# Designing a minibinder against a thioesterase

The target is thioesterase thiol ester dehydrase-isomerase, from Dikarya.

Target sequence: MTTQATAAAGSTSVYATHAHVQTHINHLLHASPVYGHFFANVSLHSASPGRVVVHLPIERCHLNSKGSLHGAVSATLVDFMGGLAIAAYDSRDHTGVSTDMHVSFLGGAKEGETLEVEGRVDRCGGTLAYTSVVVRKLDGEKGEGRGDVVSMGSHTKFVKQR

Starting binder: GKFKPFDYTAKFKPDMSAAEKEREVEAVGKKLRAWAEEQKDLPPGQRLSEESIRSMLAEIRRALRENPKTPVDAKIKIN

The predicted pose of the binder on its target:
Amino acid sequence: MTTQATAAAGSTSVYATHAHVQTHINHLLHASPVYGHFFANVSLHSASPGRVVVHLPIERCHLNSKGSLHGAVSATLVDFMGGLAIAAYDSRDHTGVSTDMHVSFLGGAKEGETLEVEGRVDRCGGTLAYTSVVVRKLDGEKGEGRGDVVSMGSHTKFVKQR
Amino acid sequence: GKFKPFDYTAKFKPDMSAAEKEREVEAVGKKLRAWAEEQKDLPPGQRLSEESIRSMLAEIRRALRENPKTPVDAKIKIN
């Protein structure tokens, strides 16, 4: 639960981070044709303040001409997950605009495999939020967070509201 | 559309016993499971898994442990 300080007498309001991130995903998939096209079948696996893990089954729309995960999909995941991690950090609705992204491509993945994608807030100040993203193949034998890394990146957003 | 929002606030008073608080947490879980059953025909990304429900209940339990002497409003909103 992300705690928001309230001026209301005598109670502490806490919001379910998982529910907030799910709402944010639902909005993004509806509002953005890019996210809606690539991530229609994304599922939210876990969420806590500043950390989000999603699963994405690899389908034909995700593949390059060689039948492997397209690098643009990895880049879009770095883009997507940065905003989700910031939304999870303190349950904010608006996650700002991107200033920088970096993506490294370490390996491939094939249709029928499922990606496990983790986004984390590394630092979130009043003006800038710094996130990192790791894209792995989900591996039932190795367990959560232990699959081979397909890509990784960083994503910085300007979060100051005027 | 087929998607129905979930919007519920579970309210916990500090004078409730641990057993009373746990009964309210389980009641939230029951509401979430009923809502999830109503949404079972949606795409996977819009459906609420049992793991997601357990995660949200764990969040509420943590908030109760961290705020034992104040009222807690545990808000769950899925749009």

All structures and outcomes here are computed predictions, untested by experiment.

## 1. V72Y and K75N

Do V72Y and K75N favour binding or disfavour it?

Prediction: They strongly disfavour it, so the starting design remains the current lead. In the binder's second strand, Val72 grazes target Thr12 and Val14. Binder Lys75 lies against target Ser13 and Tyr15, hydrogen-bonds to that tyrosine, and pairs its backbone with Val14 and Ala16. The candidate cannot be placed reliably. Tyrosine may crowd the paired strands, or the shorter asparagine may cover Tyr15 poorly.

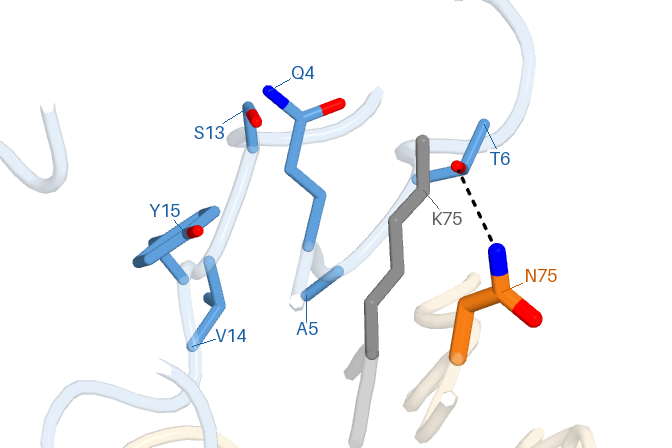
K75N near target Ser13, Val14 and Tyr15, with the old side chain gray, the new one orange and target residues blue. In every panel, a dashed line is a polar contact in that particular model; the text goes by what most predictions agree on, which may be fewer bonds.

## 2. E59D and R62Y

For binding, is E59D with R62Y an upgrade or a downgrade?

Prediction: A downgrade, and neither is kept. Glu59, in the binder's second helix, hydrogen-bonds to the target backbone at Met1, Thr17 and His18, and to the Thr17 side chain. Binder Arg62 only brushes Met1. No dependable complex emerges. Aspartate keeps the charge but may fall short of these partners, though the tyrosine could also be responsible.

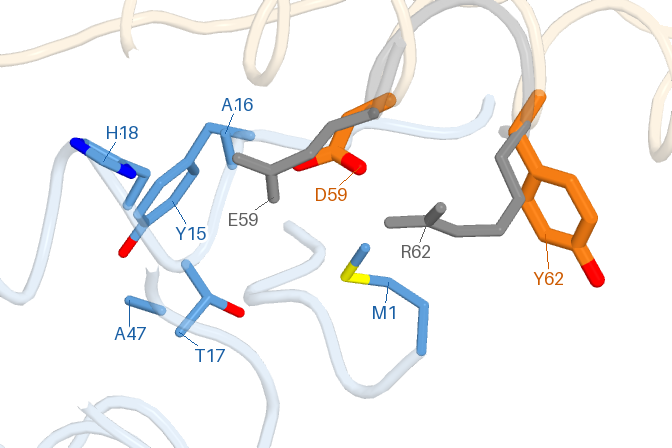
E59D and R62Y near target Met1, Thr17 and His18.

## 3. S55E and I60M

How would you rate S55E with I60M: helps, hurts, or neutral?

Prediction: Hurts, so the current lead stands. On the binder's second helix, Ser55 lightly touches target His18 and Ala47, while Ile60 skims target Met1. The candidate's placement is uncertain. A longer, charged glutamate may not fit where serine sits, or methionine may alter how the helix packs.

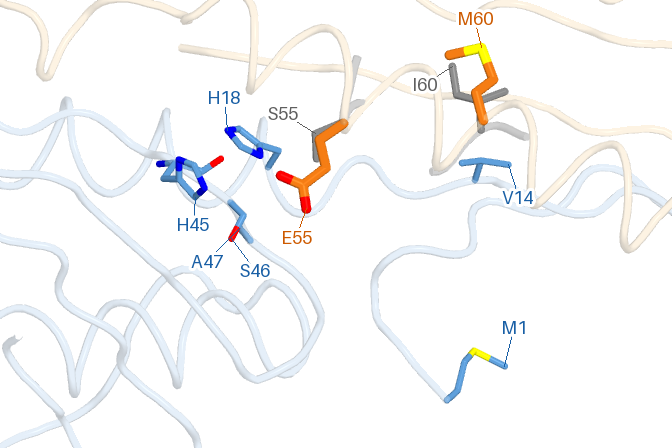
S55E and I60M near target Met1, His18 and Ala47.

## 4. E51K, I60T and D73Y

With E51K, I60T and D73Y, does the binder become less sticky toward the target?

Prediction: Yes, far less sticky, and all are discarded. Binder Glu51, on the second helix, hydrogen-bonds to target His45, and binder Ile60 grazes Met1. In the binder's second strand, Asp73 pairs backbones with target Thr12 and Val14. Without a trustworthy arrangement, the cause stays open: a reversed charge, a more polar helix position or a bulky ring on the strand.

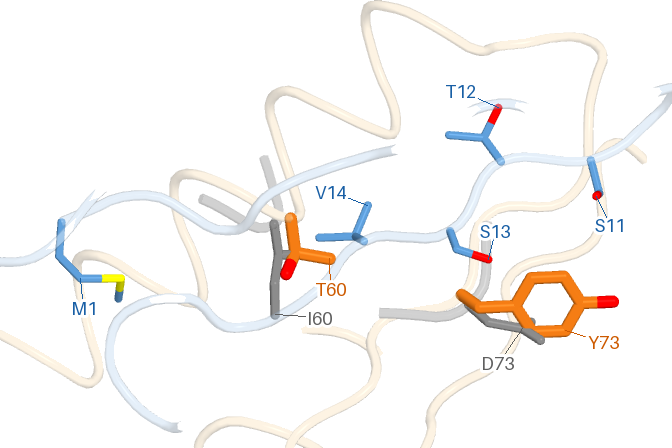
D73Y and I60T near target Met1, Thr12 and Val14.

## 5. S52D and N67R

Is binding favoured or disfavoured by S52D with N67R?

Prediction: Heavily disfavoured, leaving the current lead unchanged. Ser52, on the binder's second helix, rests against target His18 and hydrogen-bonds to it. Binder loop residue Asn67 just reaches target Thr12. The new contacts cannot be read reliably, but a carboxylate may be a poor replacement for the small hydroxyl beside His18.

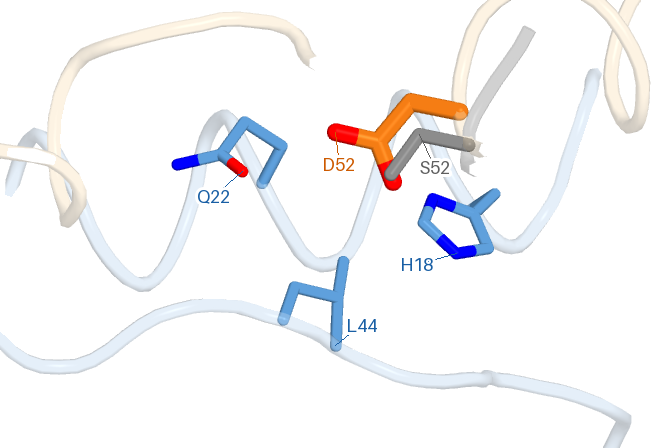
S52D near target His18, Gln22 and Leu44.

## 6. Q46M, S49T and N67R

Is the candidate carrying Q46M, S49T and N67R an upgrade or a downgrade?

Prediction: An upgrade, and it becomes the current lead. All three sit in binder loops. Where Gln46 skims target Gln22 and Asn26, the flexible, nonpolar Met46 settles against Asn26. The longer Arg67 turns a glancing contact with target Thr12 into packing, while position 49 has no lasting contact either way. Binder Gly45 gains a backbone hydrogen bond with target Ala40, though binder Asn79 stops packing against Thr23.

Closer loop packing plausibly explains the gain, but no substitution is isolated. Since Arg67 is tolerated here, S52D becomes the likelier problem in candidate 5.

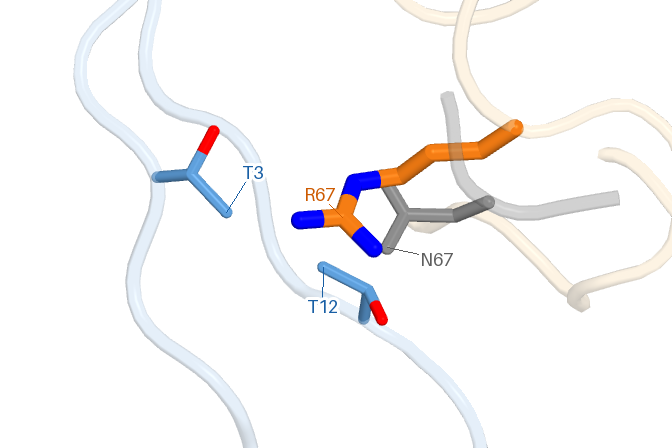
N67R near target Thr3 and Thr12.

## 7. R47Q and L48M

Does R47Q with L48M help, hurt, or come out neutral?

Prediction: About neutral, and neither is carried forward. Both binder loop positions only brush target Gln22, before and after. Such slight contact may explain why removing a charge and exchanging one hydrophobic side chain for another make little difference.

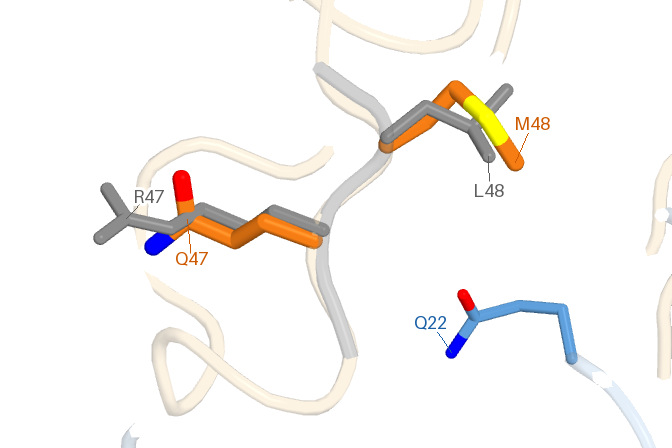
R47Q and L48M near target Gln22.

## 8. P44I and K75S

Do P44I and K75S make the binder less sticky?

Prediction: No, about equally sticky, so the current lead stays. In the binder loop, Ile44 leans on target Asn41 as proline does. Binder Ser75 gives up lysine's packing against target Ser13, yet retains the Tyr15 contact and backbone bonds to Val14 and Ala16. This suggests that strand pairing matters more here than lysine's charge or length.

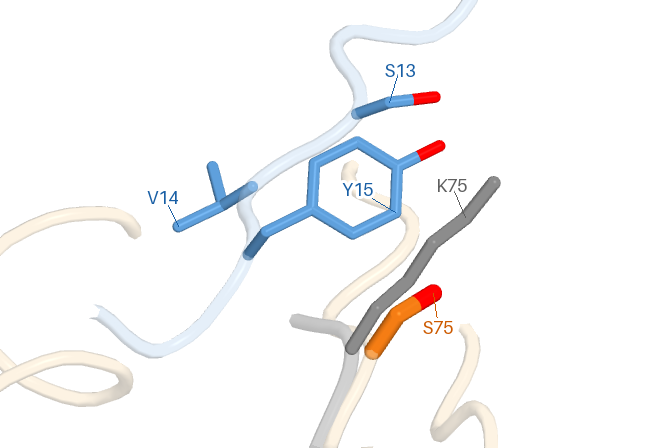
K75S near target Ser13, Val14 and Tyr15.

## 9. K75R and I78Y

Would K75R with I78Y favour binding or disfavour it?

Prediction: It disfavours it greatly, and both are dropped. In the current lead, Lys75 lies along target Ser13 to Ala16, and Ile78, on the same binder strand, nestles against Ala19 of the target's helix. The candidate finds no convincing position. Tyrosine may be too large beside Ala19, although arginine's broader tip could also interfere.

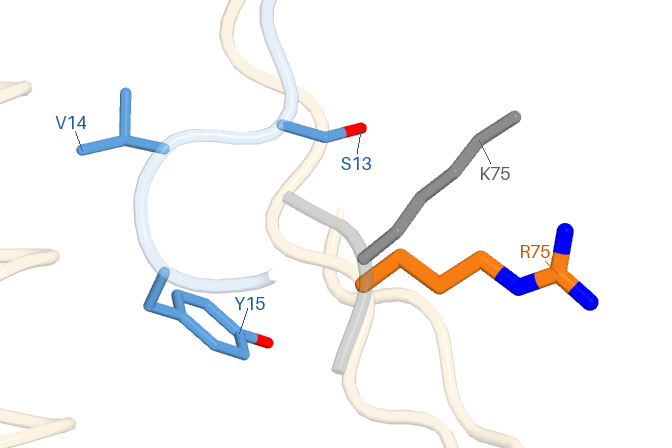
K75R near target Ser13, Val14 and Tyr15.

## 10. F3R and P44A

Do F3R and P44A amount to an upgrade or a downgrade?

Prediction: An upgrade, and both join the current lead. These binder loop positions keep their contacts: Arg3 grazes target Asn26 as phenylalanine does, and Ala44 takes over proline's place against Asn41. Elsewhere, binder Met46 gains hydrophobic packing with target Leu29, and binder Asn79 again rests on Thr23. Removing proline's constraint may let the loop settle, but F3R could contribute too.

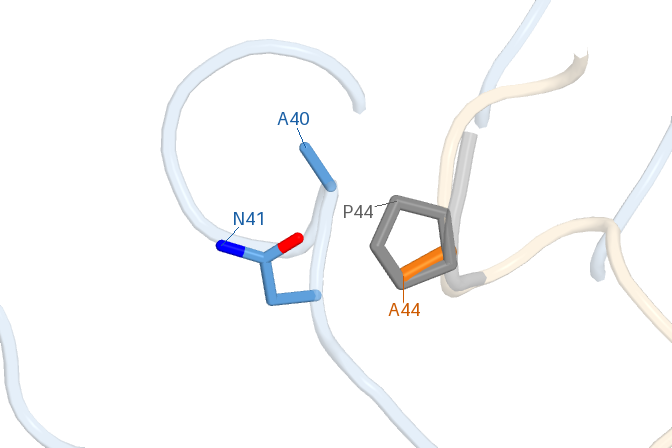
P44A near target Ala40 and Asn41.

## 11. R47L and V72K

What is your verdict on R47L with V72K: helps, hurts, or neutral?

Prediction: Hurts badly, and neither is kept. Binder Arg47 hardly reaches target Gln22, whereas binder Val72 now sits against target Val14. The candidate's docking is unresolved. Replacing a compact, strand-favouring valine with a long, charged lysine may spoil that hydrophobic contact, though leucine's effect cannot be separated.

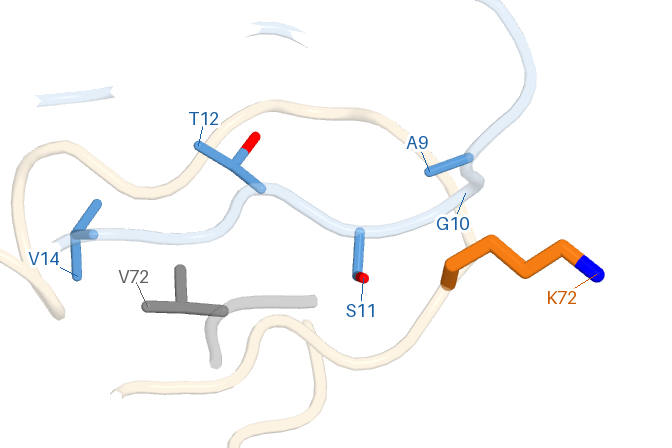
V72K, with the candidate laid onto the earlier design's pose, near target Thr12 and Val14.

## 12. V72T and K75Y

Is the binder less sticky with V72T and K75Y?

Prediction: Yes, much less, so the current lead holds. Binder Thr72 resembles valine in shape but is polar, and it merely skims target Thr12 and Val14. Binder Tyr75 preserves lysine's packing partners and backbone bonds, while binder Glu59 loses its packing against target Ala16 and Thr17. Looser contact at both strand and helix may explain the drop, and either substitution could cause it.

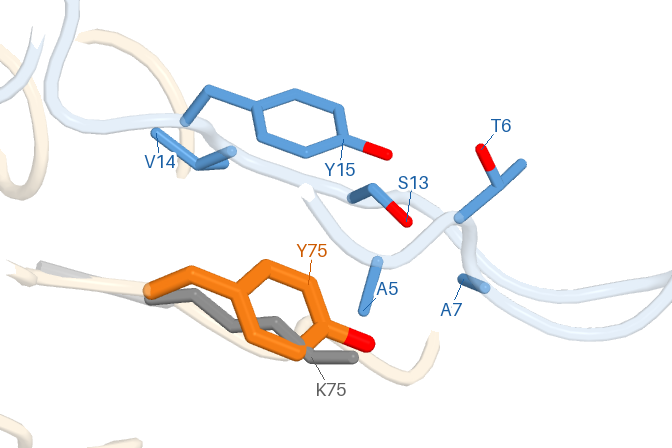
K75Y near target Ser13, Val14 and Tyr15.

## 13. R47Y, E51W and D73N

Taken together, do R47Y, E51W and D73N favour binding or disfavour it?

Prediction: They sharply disfavour it, and none is retained. In the current lead, Arg47 brushes target Gln22, Glu51 lies against and hydrogen-bonds to target His45, and Asp73 pairs with target Thr12 and Val14. The new complex is too uncertain to interpret. Tryptophan probably cannot reproduce glutamate's hydrogen bond, but the other substitutions remain suspects.

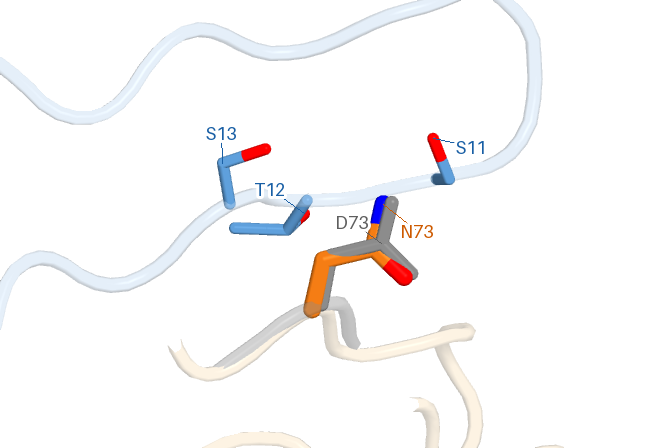
D73N near target Ser11, Thr12 and Ser13.

## 14. E51S and D73E

Is E51S with D73E an upgrade or a downgrade for binding?

Prediction: A large downgrade, and both are set aside. Binder Glu73 keeps the negative charge and the backbone bonds to target Thr12 and Val14. The short binder Ser51, however, scarcely reaches target His45, losing both hydrogen bond and packing. That loss is the likelier cause, consistent with candidates 4 and 13, although all three also change position 73.

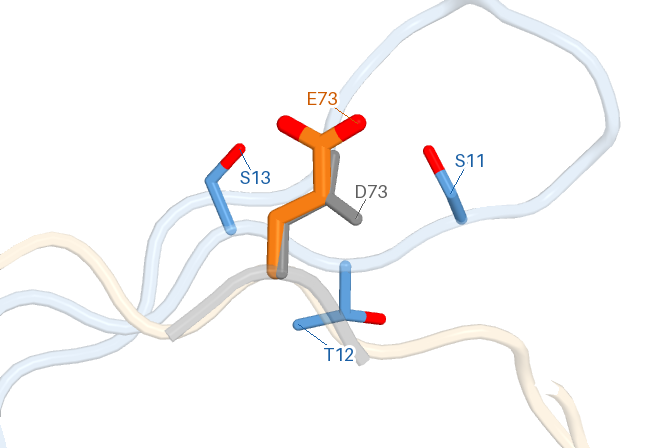
D73E near target Ser11, Thr12 and Ser13.

## 15. E26A and R62T

How does E26A with R62T rate: helps, hurts, or neutral?

Prediction: Helps, and both are carried forward. Binder positions 26 and 62 lie in the first and second helices, and neither holds a persistent target contact before or after. The contacts do not explain this gain.

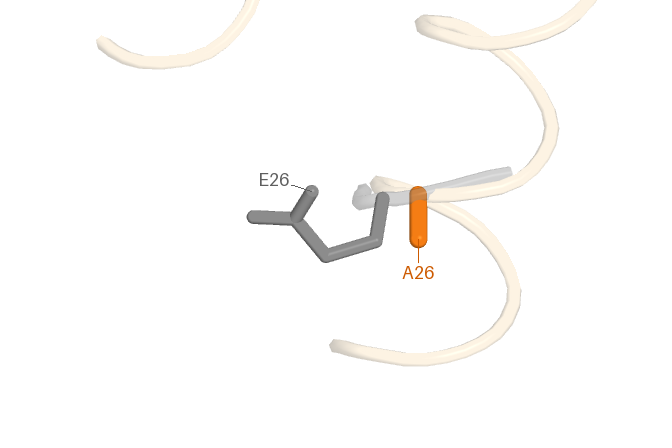
E26A, with no target residue close enough to be drawn.

## What this target wants from a binder

Candidate 15 is the best design overall, predicted to be far better than the start, with a confidently modelled interface. It carries F3R, E26A, P44A, Q46M, S49T, R62T and N67R.

Final binder: GKRKPFDYTAKFKPDMSAAEKEREVAAVGKKLRAWAEEQKDLPAGMRLTEESIRSMLAEIRTALRERPKTPVDAKIKIN

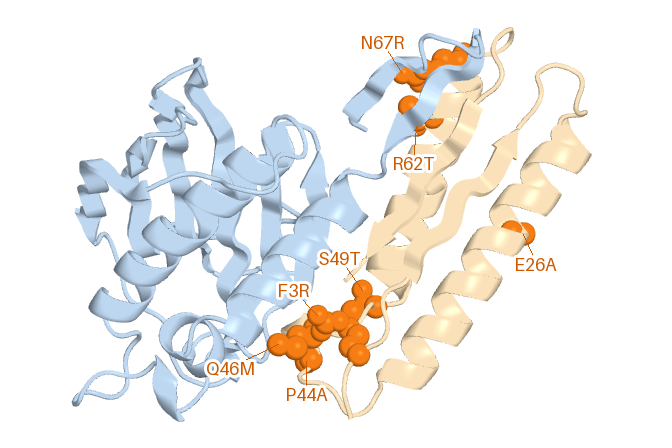
The whole final complex, with the target pale blue, the binder pale orange and side chains that differ from the start as orange spheres.

The predictions favour a binder that pairs its backbone with target Thr12, Val14 and Ala16 through Pro71, Asp73 and Lys75. Compact hydrophobic side chains appear to support that strand, with binder Val72 near target Val14 and Ile78 against target Ala19 and Gln22. Position 75 appears to accept serine as well as lysine.

On the binder's second helix, they favour polar side chains of suitable length. Glutamate at 51 reaches target His45, glutamate at 59 bonds to the target backbone at Thr17 and His18, and small serines at 52 and 55 hydrogen-bond to His18. Binder Met56 adds nonpolar packing against His18 and Ala19.

In the binder's loops, they favour Ala44 against target Asn41, the Gly45 backbone bonded to target Gln22 and Ala40, and a flexible hydrophobic Met46 across target Asn26, Leu29 and His30. The long Arg67 reaches target Thr3, Thr12 and Val14, while the backbones of Lys77 and Asn79 bond to target Thr23.

Because substitutions always come in groups, the cautions are inferences. The predictions argue against shortening or replacing binder Glu51 and Glu59, putting acids at 52 or 55, making 72 polar or bulky, and placing aromatic rings along the paired strand.